The target is DpdK, a phospholipase D-like domain-containing protein from Pseudomonadota.

Target sequence: MTWRCTEVPTLDVWSNAASSQLRDLVSSALACVLMRTDWPSDQARAVYVCSPWISDFPVFDNRYGQFDALVTQSRGSSRLRLGDVLIALASVTTVRIVSKQTEATRQFLAGRDFAGSNVHVRIAGDELHEKGLLTPDFYLEGSMNLTYSGVHLNQEKVSYHAGSDRSVIERIAAAYAELDRRWRQLTP

Starting minibinder sequence: MKLSKAKKKLFYYYIDKRKKRLDKGDLNTTLFALGDLAIHAYNPDSKAGKEYVEFMKDYDPDKELSKKERKEIKKAAKKILKTLRKEVEKA

Backbone model:
Amino acid sequence: MTWRCTEVPTLDVWSNAASSQLRDLVSSALACVLMRTDWPSDQARAVYVCSPWISDFPVFDNRYGQFDALVTQSRGSSRLRLGDVLIALASVTTVRIVSKQTEATRQFLAGRDFAGSNVHVRIAGDELHEKGLLTPDFYLEGSMNLTYSGVHLNQEKVSYHAGSDRSVIERIAAAYAELDRRWRQLTP
Amino acid sequence: MKLSKAKKKLFYYYIDKRKKRLDKGDLNTTLFALGDLAIHAYNPDSKAGKEYVEFMKDYDPDKELSKKERKEIKKAAKKILKTLRKEVEKA
């Protein structure tokens, strides 16, 4: 018996410039969140986007218009970027961005108008080390910043926690407990 | 449960993408992406969702697979995608 022999195990991904595994995983995971057929009646769990460096990197190929109905503010665009996806998610859930005042993040926030949307941004001090994408369905965590380089170019190790296994459910619950506490300590 | 036409279009797009990736892409990331589609995006209590959970119950992503084992895993995954497509069409 392996320690990973569960109903739906954790997947570890090693990425580099020669591999599309991380990019494909991030893109697929975000698409599935957008496609979710229902959202829990308990809206207590937000979607967290946590990284010291965030950029508006491309996420979806939209050349067939397949996202136009779900990402209406970007209708007709052949490529959808992180900001497009987060705004669309904000129509069905709360989105919380936790980042630092890095150059990439400043440029990302300057290029996106989240005011009046359900996308909320809080800037952490110098001690933000957490990197990940947390949803009620999965937790993608590891060394990757949410930038073009972090998703496409750098050598990264990322763990993908998804499924119905008790250990995965507890891992996601623990991540929410920590990020919710962090969020409450930060000011808007 | 009732799915919008827009969501059905995306389900068909990703079902087809997963089928192609089973043959030409990384097996593990494709199997986990199939799970996201079947149990998180769609419905864990559906026939496709239950088939996925049962299939992955003893799956070890760290095990090196023989050519025969990879072929059987791809066949099982394609069957799950076929089930999902039928359910999405009716939803």

All structures and effects on binding here are computed, not measured, and reflect how a structure prediction model judges the interface.

## Trial 1

How does the starting binder respond to Tyr14His, Arg18Lys, Phe32Ala and Ala41Glu?

Result: Predicted binding is greatly reduced, and the binder cannot be placed reliably. Binder Phe32 originally lies against target Val8, Pro9, Thr10, Leu11 and Tyr160, a patch alanine is too small to cover. Ala41Glu also puts a charge where the binder meets target Cys32 and Met35. Either could hurt, but neither is tested alone.

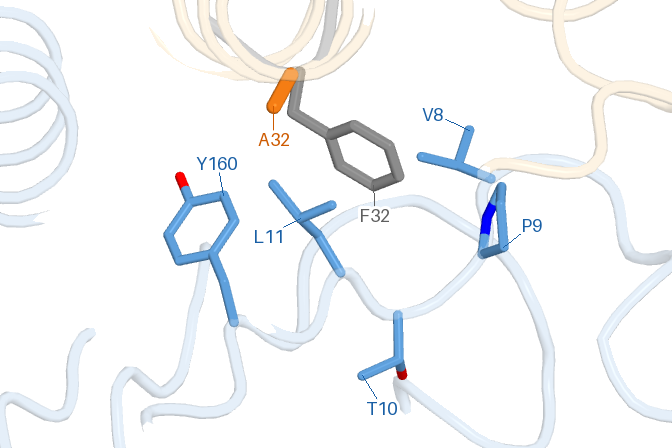
Phe32Ala, overlaid on the earlier pose, with the old side chain gray, the new one orange, and target Val8, Pro9, Thr10, Leu11 and Tyr160 blue. In every panel, a dashed line is a polar contact in that particular model; the text counts only contacts that most of the models share.

## Trial 2

What do Arg18Thr and Tyr59Val do to the starting design?

Result: Predicted binding is essentially unchanged, so the start remains the running best. Binder position 18 loses its hydrogen bond to target Ser28, and binder Arg21 its salt bridge to target Asp24, while position 59 stays peripheral. These polar links may be dispensable, or offset by binder Thr29 now meeting target Leu11.

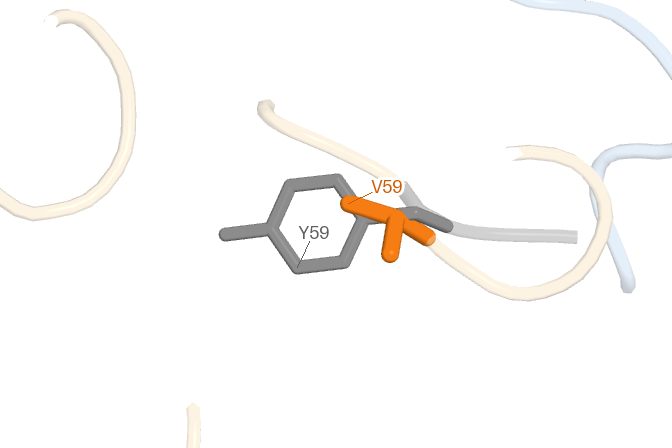
Tyr59Val, with no target residue near enough to draw.

## Trial 3

How do Asp36Phe and Ala41Pro fare in the binder's second helix?

Result: The pair underperforms in silico. Phe36 touches more of the target, including Leu25, Ala29 and Phe138, but gives up aspartate's hydrogen bond to target Tyr160. Binder positions 37 and 41 both lose target Cys32, and proline may strain the helix.

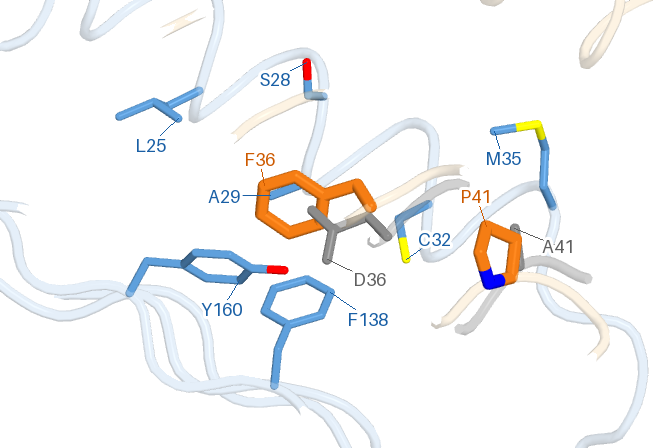
Asp36Phe and Ala41Pro among target Leu25, Cys32, Met35, Phe138 and Tyr160.

## Trial 4

What follows from Lys9Arg, Phe32Trp, Leu37Pro and Lys57Ser?

Result: The calculation strongly disfavors them and finds no dependable binding position. Binder Leu37 normally rests on target Cys32 from within the second helix. Proline lacks the backbone hydrogen that helices need, making it a plausible culprit, though bulky Trp32 could also contribute.

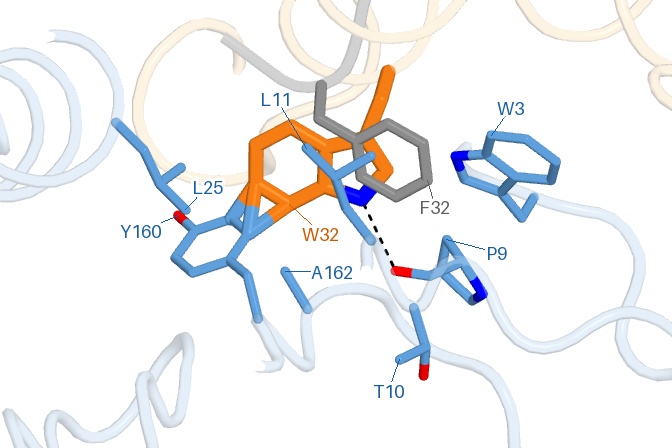
Phe32Trp near target Trp3, Pro9, Leu11 and Tyr160.

## Trial 5

How do Lys7Arg, Asn28Ala, Asp60Asn and Asp62Lys compare with the start?

Result: This variant is superior by the score and becomes the running best. Binder Arg7 hydrogen-bonds to the backbone of target Met35 and Arg36, where lysine bonded only to Arg36. In a binder loop, Lys62 forms a salt bridge with target Asp12, which aspartate could not. These gains may outweigh the looser contacts at binder positions 28, 60 and 61.

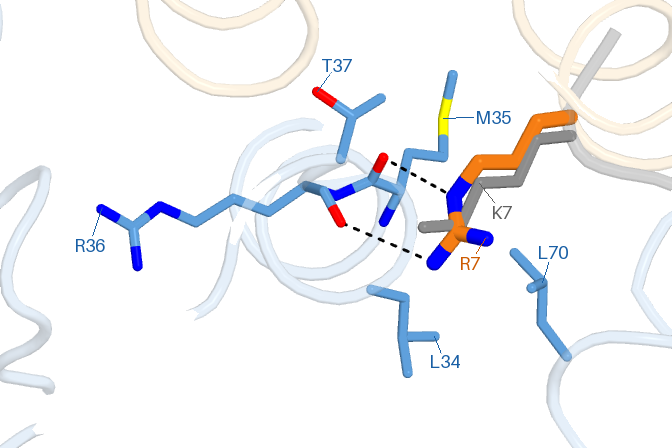
Lys7Arg beside target Met35, Arg36 and Leu70.

## Trial 6

What happens when Ala33Ile and Tyr52Val are added?

Result: Predicted binding is improved, and both are carried forward. Binder Ala33 only grazes target Ser28, whereas isoleucine reaches target Leu25, Ser28 and Tyr160, probably filling a largely hydrophobic gap. Binder Lys17 also gains a salt bridge to target Asp24. Position 52 makes no lasting contact before or after, so Ile33 is the likelier contributor.

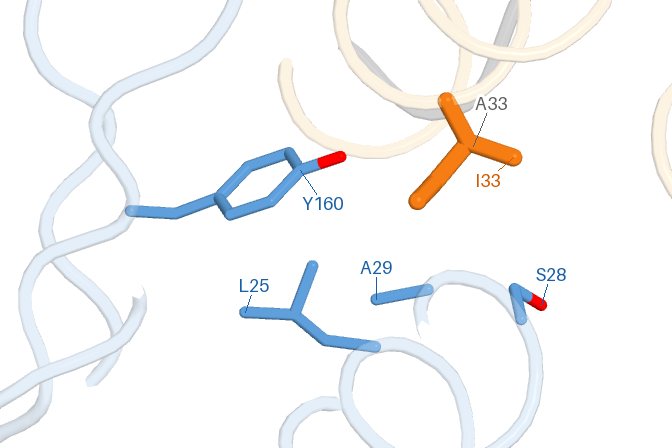
Ala33Ile with target Leu25, Ser28, Ala29 and Tyr160.

## Trial 7

How does the running best take Tyr13Glu, Arg18Lys, Ile33Thr and Leu37Tyr?

Result: The variant is far inferior by the score, with no trustworthy placement. Threonine is smaller and more polar than the isoleucine facing target Leu25, and tyrosine may crowd leucine's spot against target Cys32 and Met35. Binder Tyr13's contact with target Gln66 and Arg18's bonds to target Asp24 and Ser28 are also at risk.

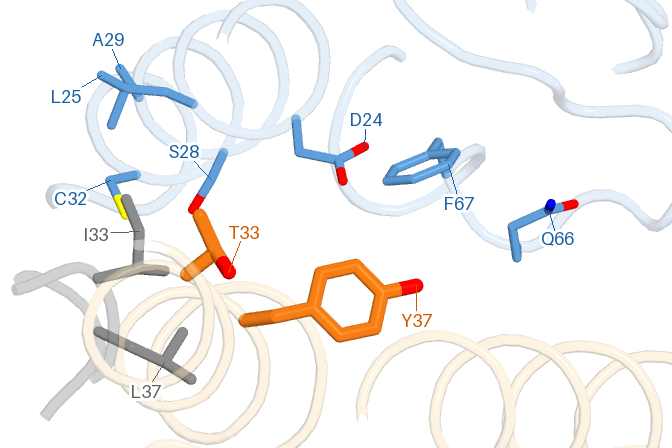
Ile33Thr and Leu37Tyr near target Leu25, Ser28, Cys32 and Phe67.

## Trial 8

What is the effect of Tyr14Arg with Ile33Leu?

Result: It underperforms badly in silico, leaving the binding mode uncertain. Tyr14, on the binder's first helix, covers target Ser28, Ala31 and Phe67, a mostly nonpolar surface that probably suits a ring better than a charge. Leucine's different branching at position 33 may matter too.

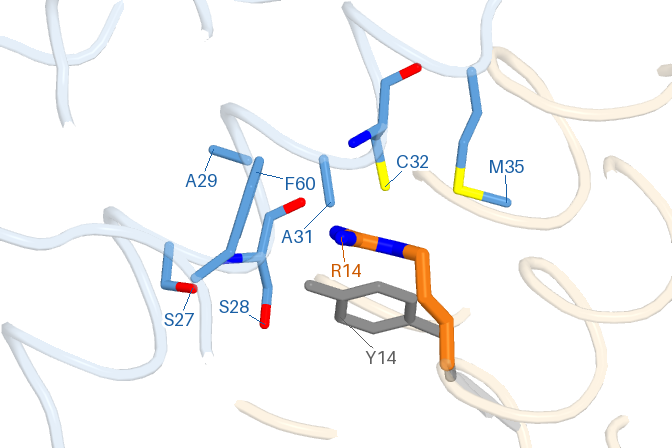
Tyr14Arg, overlaid on the earlier pose, near target Ser28, Ala31, Cys32 and Met35.

## Trial 9

Where do Ala6Ile, Phe32Tyr, His40Asp and Ala41Asn lead?

Result: Predicted binding is sharply reduced, and no convincing complex emerges. Binder His40 sits against target Asp137 and Gly163, so aspartate there could be repelled. Asparagine may also be too large and polar for alanine's place beside target Cys32.

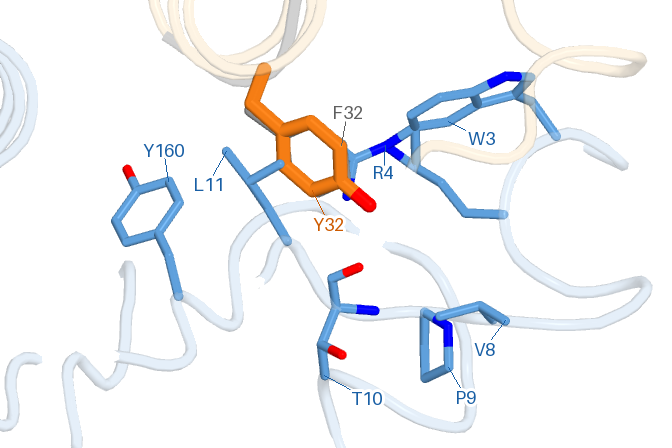
Phe32Tyr with target Pro9, Thr10, Leu11 and Tyr160.

## Trial 10

Do Leu10Val and Lys62Asn change the prediction?

Result: They are disfavored by the calculation. Binder Leu10 nestles among target Met35, Gln66, Phe67 and Leu70, and the shorter valine no longer reaches Gln66. Binder Asn62 adds hydrogen bonds to the backbone of target Thr10 and Asp12, apparently without compensating.

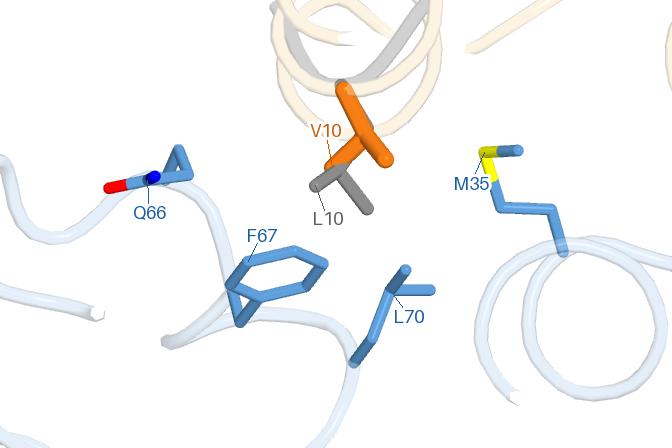
Leu10Val among target Met35, Gln66, Phe67 and Leu70.

## Trial 11

What comes of Gly35Leu together with His40Gly?

Result: The pair outperforms the running best in silico and is kept. Binder Leu35 lies against target Ala162 and Gly163, where glycine had no stable contact. Gly40 gives up histidine's packing against target Asp137 and Gly163. The added nonpolar contact plausibly helps, though removing histidine may as well.

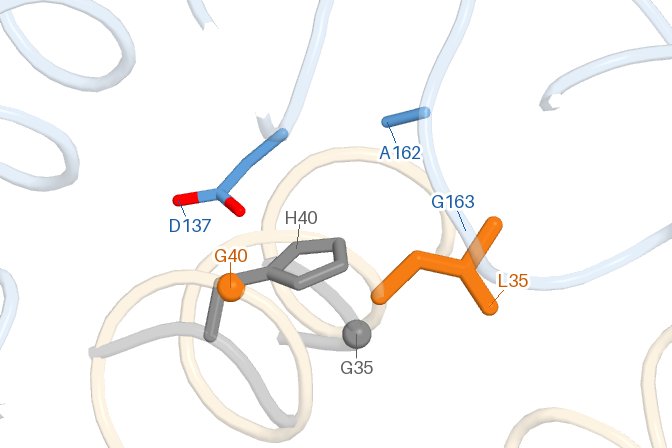
His40Gly and Gly35Leu beside target Asp137, Ala162 and Gly163.

## Trial 12

How do Thr29Leu and Phe32Tyr perform?

Result: They are about level by the score and are not kept. Binder Tyr32 retains phenylalanine's contacts, suggesting that this mutation alone does not explain trial 9. Leu29 trades contact with target Leu11 and a hydrogen bond to target Gln21 for packing against target Gln21, Asp24 and Leu25.

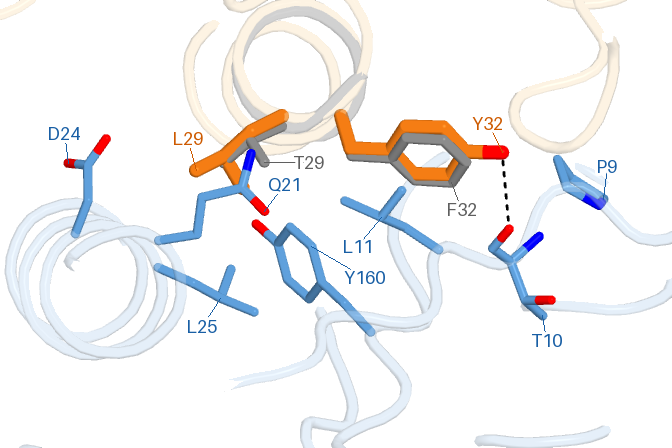
Phe32Tyr and Thr29Leu near target Pro9, Leu11, Gln21, Leu25 and Tyr160.

## Trial 13

What about Ile33Ala, Leu35Gly, Asp36Ser and Asp58Ser?

Result: The set is heavily disfavored by the calculation, and its placement is unreliable. The first two mutations remove side chains gained in trials 6 and 11. The third shortens binder Asp36, which touches target Cys32 and Phe138 and hydrogen-bonds to target Tyr160. Together they probably leave the second helix too little to grip with.

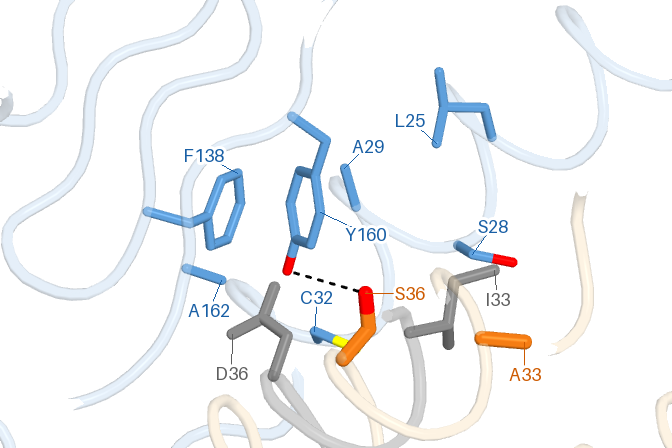
Asp36Ser and Ile33Ala with target Leu25, Ser28, Cys32, Phe138 and Tyr160.

## Trial 14

How does the binder handle Lys9Gln, Phe11Asp, Leu35Met and Lys62Arg?

Result: Predicted binding is much reduced, without a credible bound arrangement. Binder Phe11 leans on target Met35 and Thr37, and burying aspartate there is likely costly. The other mutations are chemically milder but cannot be cleared.

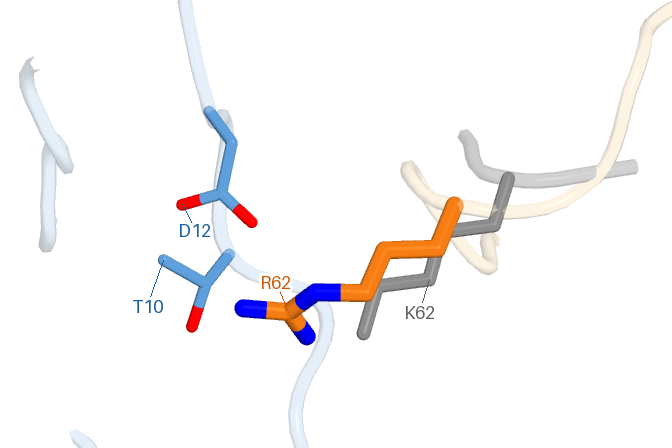
Lys62Arg, overlaid on the earlier pose, near target Thr10 and Asp12.

## Trial 15

What does Leu10Val do when paired with Asp36Thr?

Result: This design is inferior by the score. Binder Thr36 keeps the hydrogen bond to target Tyr160 and removes a negative charge near target Asp137, which looks helpful. However, Val10 again loses target Gln66, and binder Leu3, Phe11 and Tyr14 also lose contacts. Valine is the shared suspect with trial 10, though never tested alone.

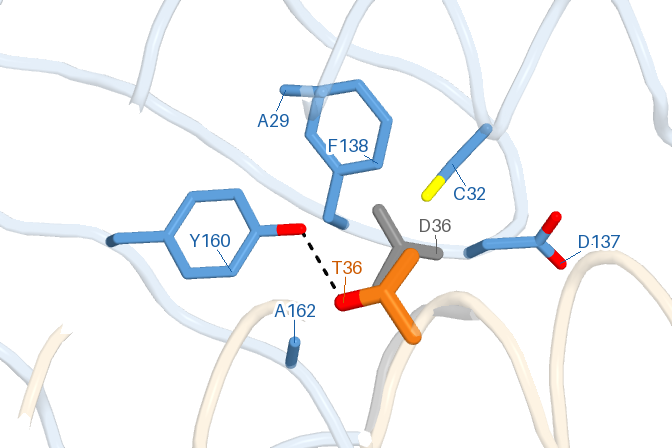
Asp36Thr among target Cys32, Asp137, Phe138 and Tyr160.

## Trial 16

How do Met1Asn and Tyr42Phe affect the running best?

Result: The calculation shows no clear preference, so neither is kept. Binder position 42 hydrogen-bonds to target Thr37 through its backbone, which phenylalanine preserves. Asn1 loses methionine's contact with the same residue at little apparent cost.

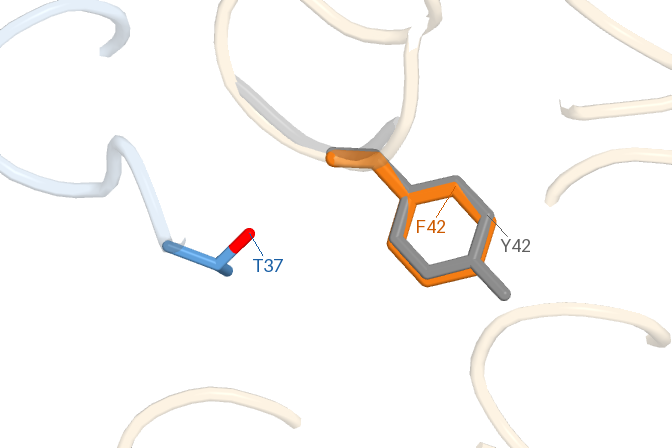
Tyr42Phe beside target Thr37.

## What the target wants

The overall best comes from trial 11 and is far superior to the start by the score. It carries Lys7Arg, Asn28Ala, Ala33Ile, Gly35Leu, His40Gly, Tyr52Val, Asp60Asn and Asp62Lys.

Final sequence: MKLSKARKKLFYYYIDKRKKRLDKGDLATTLFILLDLAIGAYNPDSKAGKEVVEFMKDYNPKKELSKKERKEIKKAAKKILKTLRKEVEKA

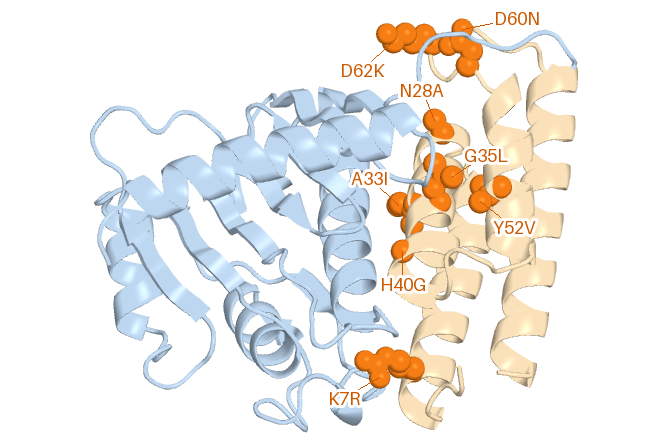
The final complex, with the target pale blue, the binder pale orange, and side chains that differ from the start as orange spheres.

Because mutations come in groups, preferences at single positions are inferences. On the binder's first helix, the predictions favor large hydrophobic or aromatic side chains, Leu10, Phe11 and Tyr14, over the target surface around Met35 and Phe67. Binder Arg7 bonds to the target backbone, while binder Lys17, Arg18 and Arg21 pair with target Asp24, although Arg18 appears replaceable in the starting design.

On the second helix, they favor phenylalanine or tyrosine at 32 against target Pro9, Leu11 and Tyr160, isoleucine at 33 against target Leu25, and leucine at 35 against target Ala162. Binder Asp36, Leu37 and the small Ala41 surround target Cys32, with Asp36 also bonding to target Tyr160.

The predictions argue against shortening binder Leu10, placing charges at 11, 14 or 41, putting proline in the second helix, or stripping that helix of its packing side chains.